Mutational analysis of an antibody Fv designed against a Vibrio TUDOR domain protein

The target, possibly a single domain of the hypervirulence associated TUDOR domain-containing protein of Vibrio, had the sequence: MKTKRKAEDFKVDQKVSWTSQARGAVTKKSGKVVAIKPVGITSSAYAKANFPNHAKMFDGHLDSRKVTLLVEVPNGNAKPKLYLPYPSTLKDED

The starting antibody Fv had the sequence: VH: EVQLVQSGAEVKKPGSSVKVSCKASGGTFRYSRFSWVRQAPGQGLEWMGGILTVTGTINYAQKFQGRVTITADESTSTAYMELSSLRSEDTAVYYCARDGPGLFGFDIWGQGTLVTVSS VL: NFMLTQPHSVSESPGKTVTISCTRSSGDTENFLVYWYQQRPGSAPTTVIYRNKNRPSGVPDRFSGSIDSSSNSASLTISGLKTEDEADYYCQSFDFDLGVWVFGGGTKLTVL

In silico complex, binder last:
Amino acid sequence: MKTKRKAEDFKVDQKVSWTSQARGAVTKKSGKVVAIKPVGITSSAYAKANFPNHAKMFDGHLDSRKVTLLVEVPNGNAKPKLYLPYPSTLKDED
Amino acid sequence: EVQLVQSGAEVKKPGSSVKVSCKASGGTFRYSRFSWVRQAPGQGLEWMGGILTVTGTINYAQKFQGRVTITADESTSTAYMELSSLRSEDTAVYYCARDGPGLFGFDIWGQGTLVTVSS
Amino acid sequence: NFMLTQPHSVSESPGKTVTISCTRSSGDTENFLVYWYQQRPGSAPTTVIYRNKNRPSGVPDRFSGSIDSSSNSASLTISGLKTEDEADYYCQSFDFDLGVWVFGGGTKLTVL
């Protein structure tokens, strides 16, 4: 029986990938864990304080009671993107 | 184990600058925040500023904006704080402190660097 | 940004319980993390509570932290006071709007 991974099972600098679906399109994203947000703060506030130069791809205003993963995805020459993927959807990458 | 070792005590004249170093060993430098905190004789702790090394993001306390410069050198695992236009009221012990990526607060403190500003 | 207010001093007898308050002047109830540091004379501060109520390894369980976000307040409680608990205690929090740390003014604990 497989246990679903939680945010706490990941490490900063760990490379990960996942798939997401938006408006009928399925995309694969690959990135690097840059933070493991503790409880007691929203992801929005955490990102504003620590990643002001990232494009935030999430709202994250109601998650102060959750641990969340912040994953950075490169964006060519533009600001890197910051995502909050569900830990259970992540695959490990080299 | 994880340690922060600061440069030695300094005596400075008013109007000059001081640069204090903080070398980290035994831990991850890249993903930590390093803060500088000072304490004047008989006074409380005062946060001056800090750097998140992985992003290079720097924040300063408003009181020190324009006089403090904080940098980090990942190749030597060393953080620096430079305070310019020194005055006698800048006489204090200057601490560096580490906040790891989990917001554990300042879990590791340097030994402190006494900076005395006198004519 | 906000300020953190602590009593200047508190005192209590060995074996008793003391509570040190920390009040934030303003802030979002969803974003309130409080840290507590002990400082003995001539030494660097050490952490006794992080993220409101967590104890680092090696800190006795007679140290406890609590928070009331709706009233912008936090407390450090030390039970079974020992003479070695005599120190200065600082609360600290992060201003997530400005990206800065804020210390309280400190509390001198005397164990009589």

The site on the target comprised a helical face (Ala45, Tyr46, Lys48, Ala49, Asn50), strand residues (Asp13, Lys32, Val34 to Ile36) and loop residues (Val12, Pro38 to Thr42, Phe51, Pro52, Ser64). Residues were numbered sequentially along each chain rather than by an antibody convention. All structures and effects of mutations were inferred by computation, not measured. Each candidate was made from, and compared with, the current lead, which at first was the starting design.

1. Heavy-chain Y31F removed the hydroxyl from a CDR-H1 tyrosine that lay against target Val12 and Asp13 and hydrogen-bonded to the latter. The mutant was predicted to bind less avidly than the current lead. It could not be placed reliably on the target, but the missing hydrogen-bond donor was a likely cause.

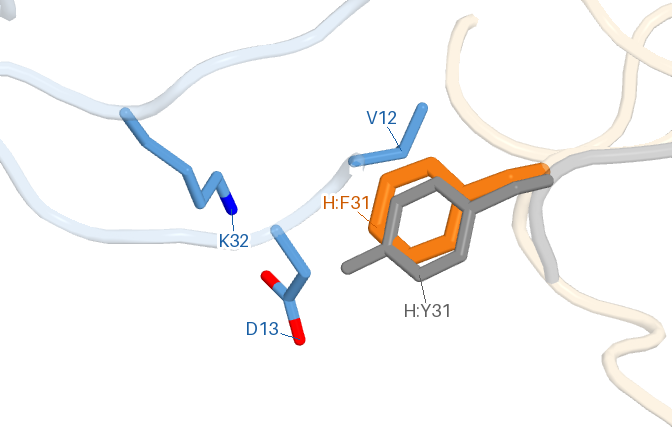
Heavy-chain Y31F, with the old side chain in gray, the new one in orange, and target Val12, Asp13 and Lys32 in blue. In every panel, a dashed line is a polar contact in that particular model; the text counts only contacts that most of the models share.

2. Light-chain E30S shortened a CDR-L1 glutamate that hydrogen-bonded to target Ser64. Under this mutation, the interface was expected to become weaker. No dependable binding geometry emerged; serine may have lacked the reach or charge to keep that bond.

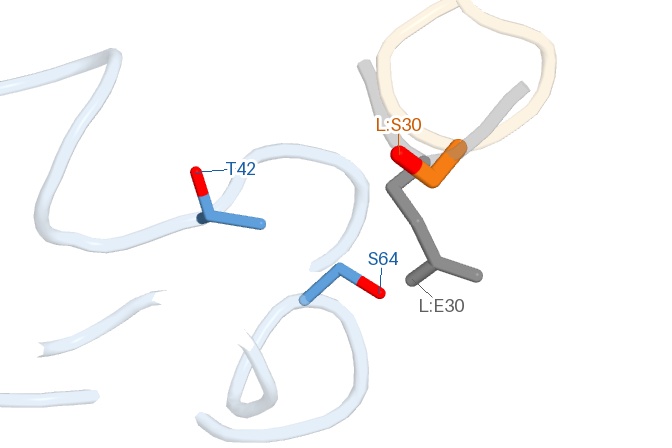
Light-chain E30S laid onto the earlier design's pose, with target Thr42 and Ser64.

3. Light-chain L33W replaced a CDR-L1 leucine resting on target Gly40 and Ile41. This mutation weakened predicted binding. The variant's placement was uncertain, but this stretch of loop may have suited leucine's size and shape better than a broad indole ring.

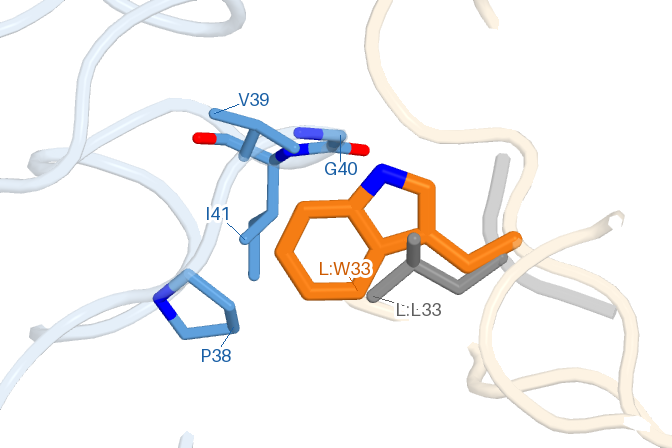
Light-chain L33W laid onto the earlier design's pose, with target Pro38 to Ile41.

4. Light-chain D97T neutralized a CDR-L3 aspartate that formed a salt bridge with target Lys48. Predicted affinity came out about even, and the mutation was not kept. Threonine only grazed Lys48, and heavy-chain Leu103 lost its packing against target Pro38. The salt bridge apparently added little, as often happens when water competes for both charges.

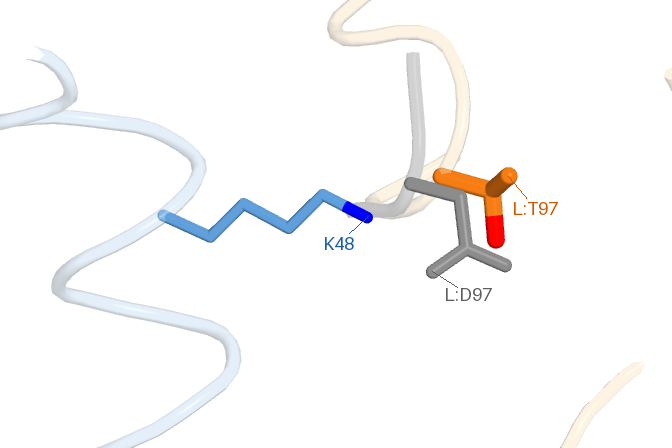
Light-chain D97T beside target Lys48.

5. Heavy-chain R33Y replaced a CDR-H1 arginine that hydrogen-bonded to target Asn50. Binding was expected to fall. The new contacts could not be assigned, though a rigid tyrosine plausibly failed to reproduce the bond made by the long, flexible arginine.

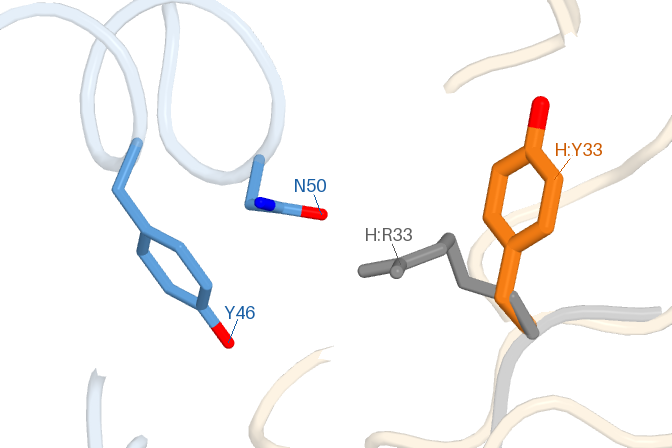
Heavy-chain R33Y with target Tyr46 and Asn50.

6. Light-chain N31T altered a CDR-L1 asparagine that lay against target Ile41 and hydrogen-bonded to both the backbone and side chain of Thr42. The computed outcome was negative for binding. The complex was poorly defined, but those bonds probably depended on an amide, which can donate and accept through separate atoms.

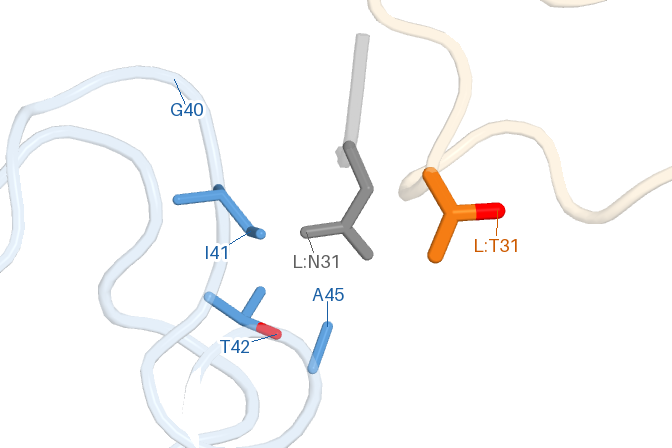
Light-chain N31T with target Gly40, Ile41, Thr42 and Ala45.

7. Light-chain L33D put a carboxylate where leucine had met target Gly40 and Ile41. The mutant was predicted to bind less avidly than the current lead. Its orientation remained unsettled; a charged group was presumably a poor substitute for nonpolar packing.

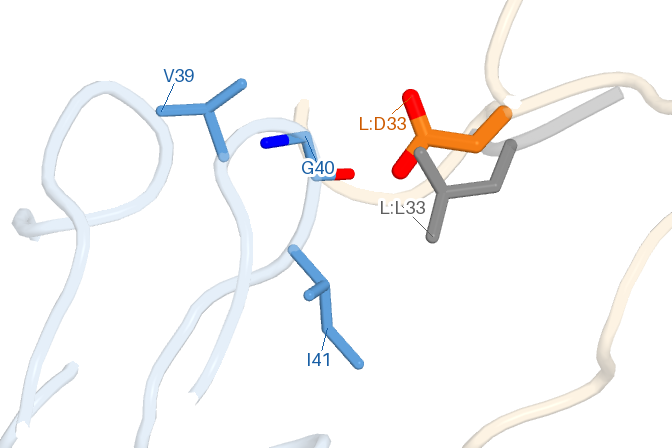
Light-chain L33D laid onto the earlier design's pose, with target Val39, Gly40 and Ile41.

8. Light-chain L33T exchanged the same leucine, over target Gly40 and Ile41, for a small, beta-branched residue. The interface was expected to become weaker. No trustworthy structure resulted, but threonine may have been too short and polar to cover the loop as leucine did.

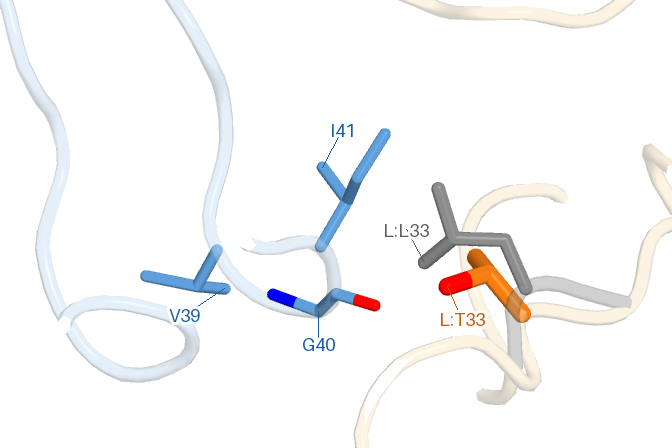
Light-chain L33T laid onto the earlier design's pose, with target Val39, Gly40 and Ile41.

9. Light-chain F94D replaced a CDR-L3 phenylalanine that covered Ala49 on the target helix. The mutation weakened modelled binding. Although the resulting contacts were uncertain, aspartate would have offered little to the alanine's methyl group and been costly to bury.

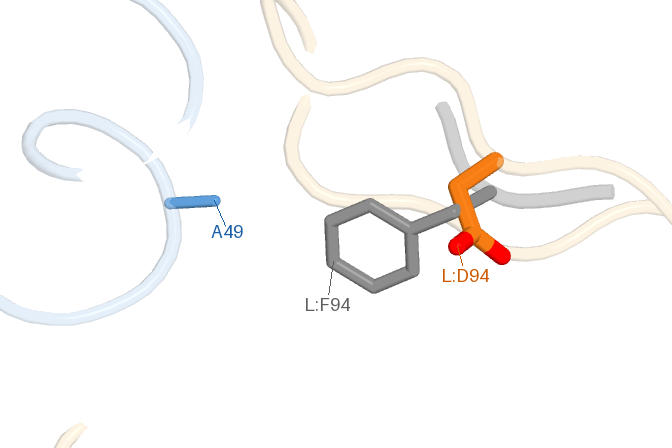
Light-chain F94D beside target Ala49.

10. Heavy-chain P101L replaced a CDR-H3 proline in contact with target Val12. Predicted affinity came out ahead, and the candidate became the current lead. Leu101 packed against target Asn50 instead, and its backbone hydrogen-bonded to target Tyr46. Removing proline frees a backbone amide and relaxes the chain, which may have let the loop engage the helix.

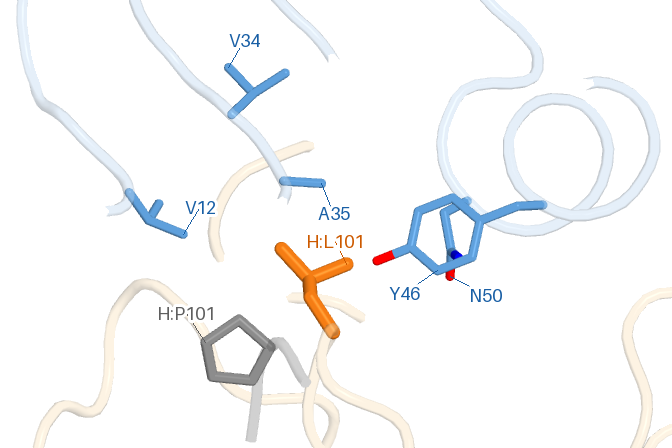
Heavy-chain P101L with target Val12, Val34, Ala35, Tyr46 and Asn50.

11. Light-chain N31D converted the amide that touched target Ile41 and bonded to Thr42 into a carboxylate. Binding was expected to fall sharply. No reliable arrangement was found. Aspartate keeps asparagine's shape but adds charge and loses the side-chain donor, again suggesting a need for the neutral amide.

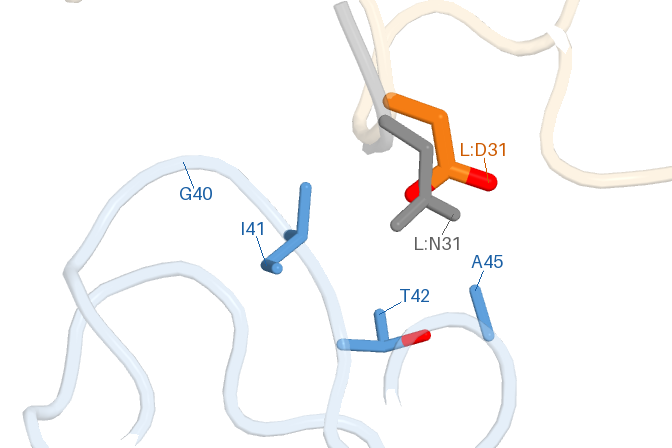
Light-chain N31D laid onto the earlier design's pose, with target Gly40, Ile41, Thr42 and Ala45.

12. Light-chain L33R introduced a long, basic side chain in place of the leucine on target Gly40 and Ile41. The computed outcome was strongly negative for binding. The variant could not be positioned with confidence; both its length and its charge probably fitted this nonpolar patch badly.

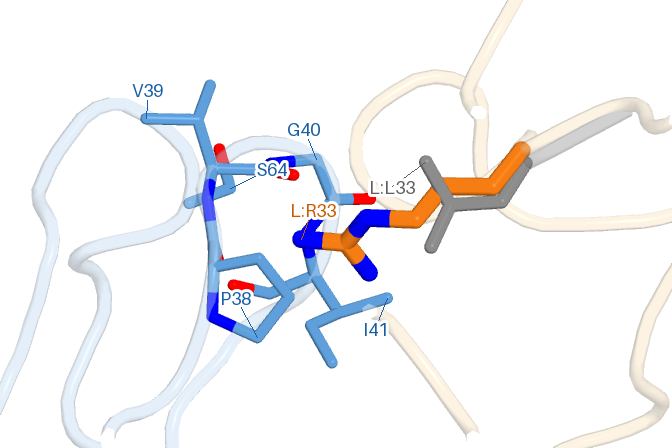
Light-chain L33R laid onto the earlier design's pose, with target Pro38 to Ile41 and Ser64.

13. Heavy-chain G56D changed a CDR-H2 glycine that had no consistent contact with the target. The mutant was predicted to bind more avidly and became the current lead, retaining P101L. Asp56 made no consistent contact either, but neighboring heavy-chain Thr55 gained a hydrogen bond to the backbone of target Asn50. The benefit may therefore have come indirectly, through loop conformation.

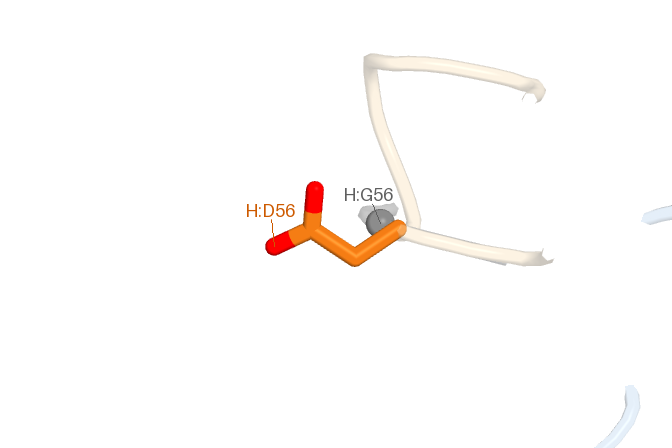
Heavy-chain G56D, with no target residue close enough to be drawn.

14. Light-chain L33F substituted an aromatic ring for the leucine against target Gly40 and Ile41. The interface was expected to become much weaker. The binding geometry was unresolved, but hydrophobicity alone seemed insufficient: together, the variants here pointed to a preference for leucine's size and branched aliphatic shape.

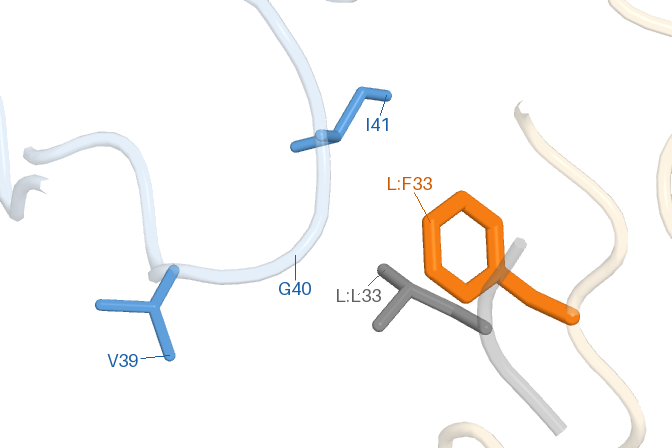
Light-chain L33F with target Val39, Gly40 and Ile41.

15. Light-chain F96M replaced a CDR-L3 phenylalanine spanning target Ile41 and Ala45. The mutation greatly weakened predicted binding. No credible placement emerged; flexible methionine perhaps could not bridge loop and helix as the flat ring had.

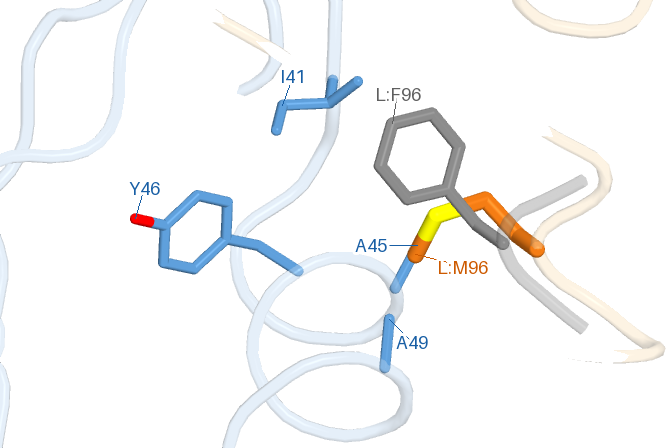
Light-chain F96M laid onto the earlier design's pose, with target Ile41, Ala45, Tyr46 and Ala49.

16. Heavy-chain L103M altered a CDR-H3 leucine nestled against target Pro38 and Tyr46. Predicted affinity came out far behind that of the current lead. Met103 kept the Pro38 contact but no longer packed against Tyr46. Heavy-chain Thr55 also lost its bond to target Asn50, while light-chain Phe96 gained contact with target Ala49. Leucine's branch may have been needed to seat the antibody against Tyr46.

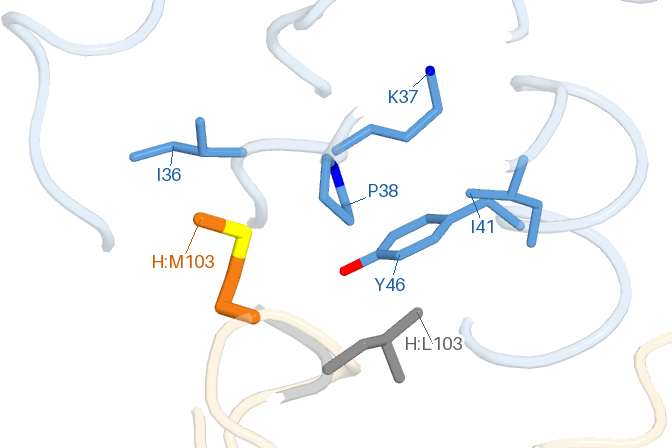
Heavy-chain L103M with target Ile36, Lys37, Pro38, Ile41 and Tyr46.

17. Heavy-chain G102R added a side chain at a CDR-H3 glycine that only brushed target Pro38 and Tyr46. Binding was expected to rise, and the mutation was kept. Arg102 lay against target Ile36, suggesting a gain from added packing rather than from charge pairing.

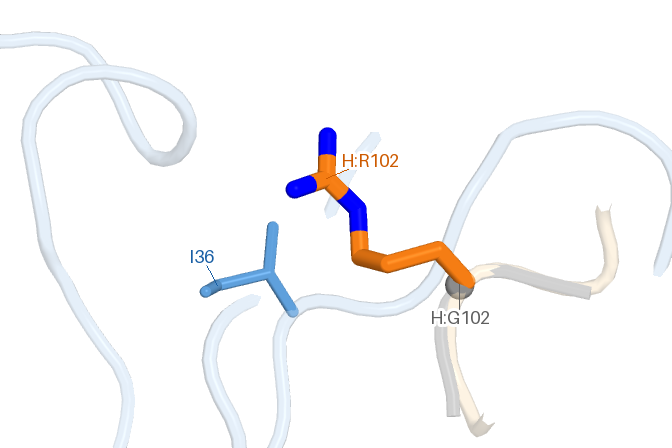
Heavy-chain G102R beside target Ile36.

The best design, heavy-chain P101L+G56D+G102R with an unchanged light chain, was predicted to bind far better than the start, with moderate confidence in its modelled interface.

Its sequence was: VH: EVQLVQSGAEVKKPGSSVKVSCKASGGTFRYSRFSWVRQAPGQGLEWMGGILTVTDTINYAQKFQGRVTITADESTSTAYMELSSLRSEDTAVYYCARDGLRLFGFDIWGQGTLVTVSS VL: NFMLTQPHSVSESPGKTVTISCTRSSGDTENFLVYWYQQRPGSAPTTVIYRNKNRPSGVPDRFSGSIDSSSNSASLTISGLKTEDEADYYCQSFDFDLGVWVFGGGTKLTVL

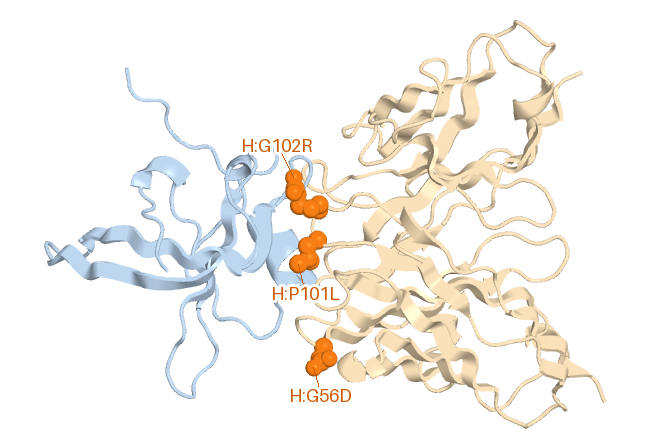
The final complex, with the target in pale blue, the antibody in pale orange and the side chains that differ from the start as orange spheres.

Overall, the predictions favored closely fitted nonpolar side chains along the target's loop and helix: light-chain Leu33 on Gly40 and Ile41, light-chain Phe96 on Ile41 and Ala45, light-chain Phe94 on Ala49, and heavy-chain Leu103 on Pro38 and Tyr46. They also favored specific hydrogen-bonding partners: heavy-chain Tyr31 and Arg33 for target Asp13 and Asn50, and light-chain Glu30 and Asn31 for target Ser64 and Thr42. The salt bridge to target Lys48 appeared dispensable.

Predicted gains came from replacing proline or glycine in heavy-chain loops, with Leu101 engaging the target helix, Arg102 reaching target Ile36, and Asp56 perhaps positioning its neighbor. The predictions argued against placing charge on the nonpolar light-chain contacts, altering the hydrogen-bonding side chains, or treating similar hydrophobic residues as interchangeable.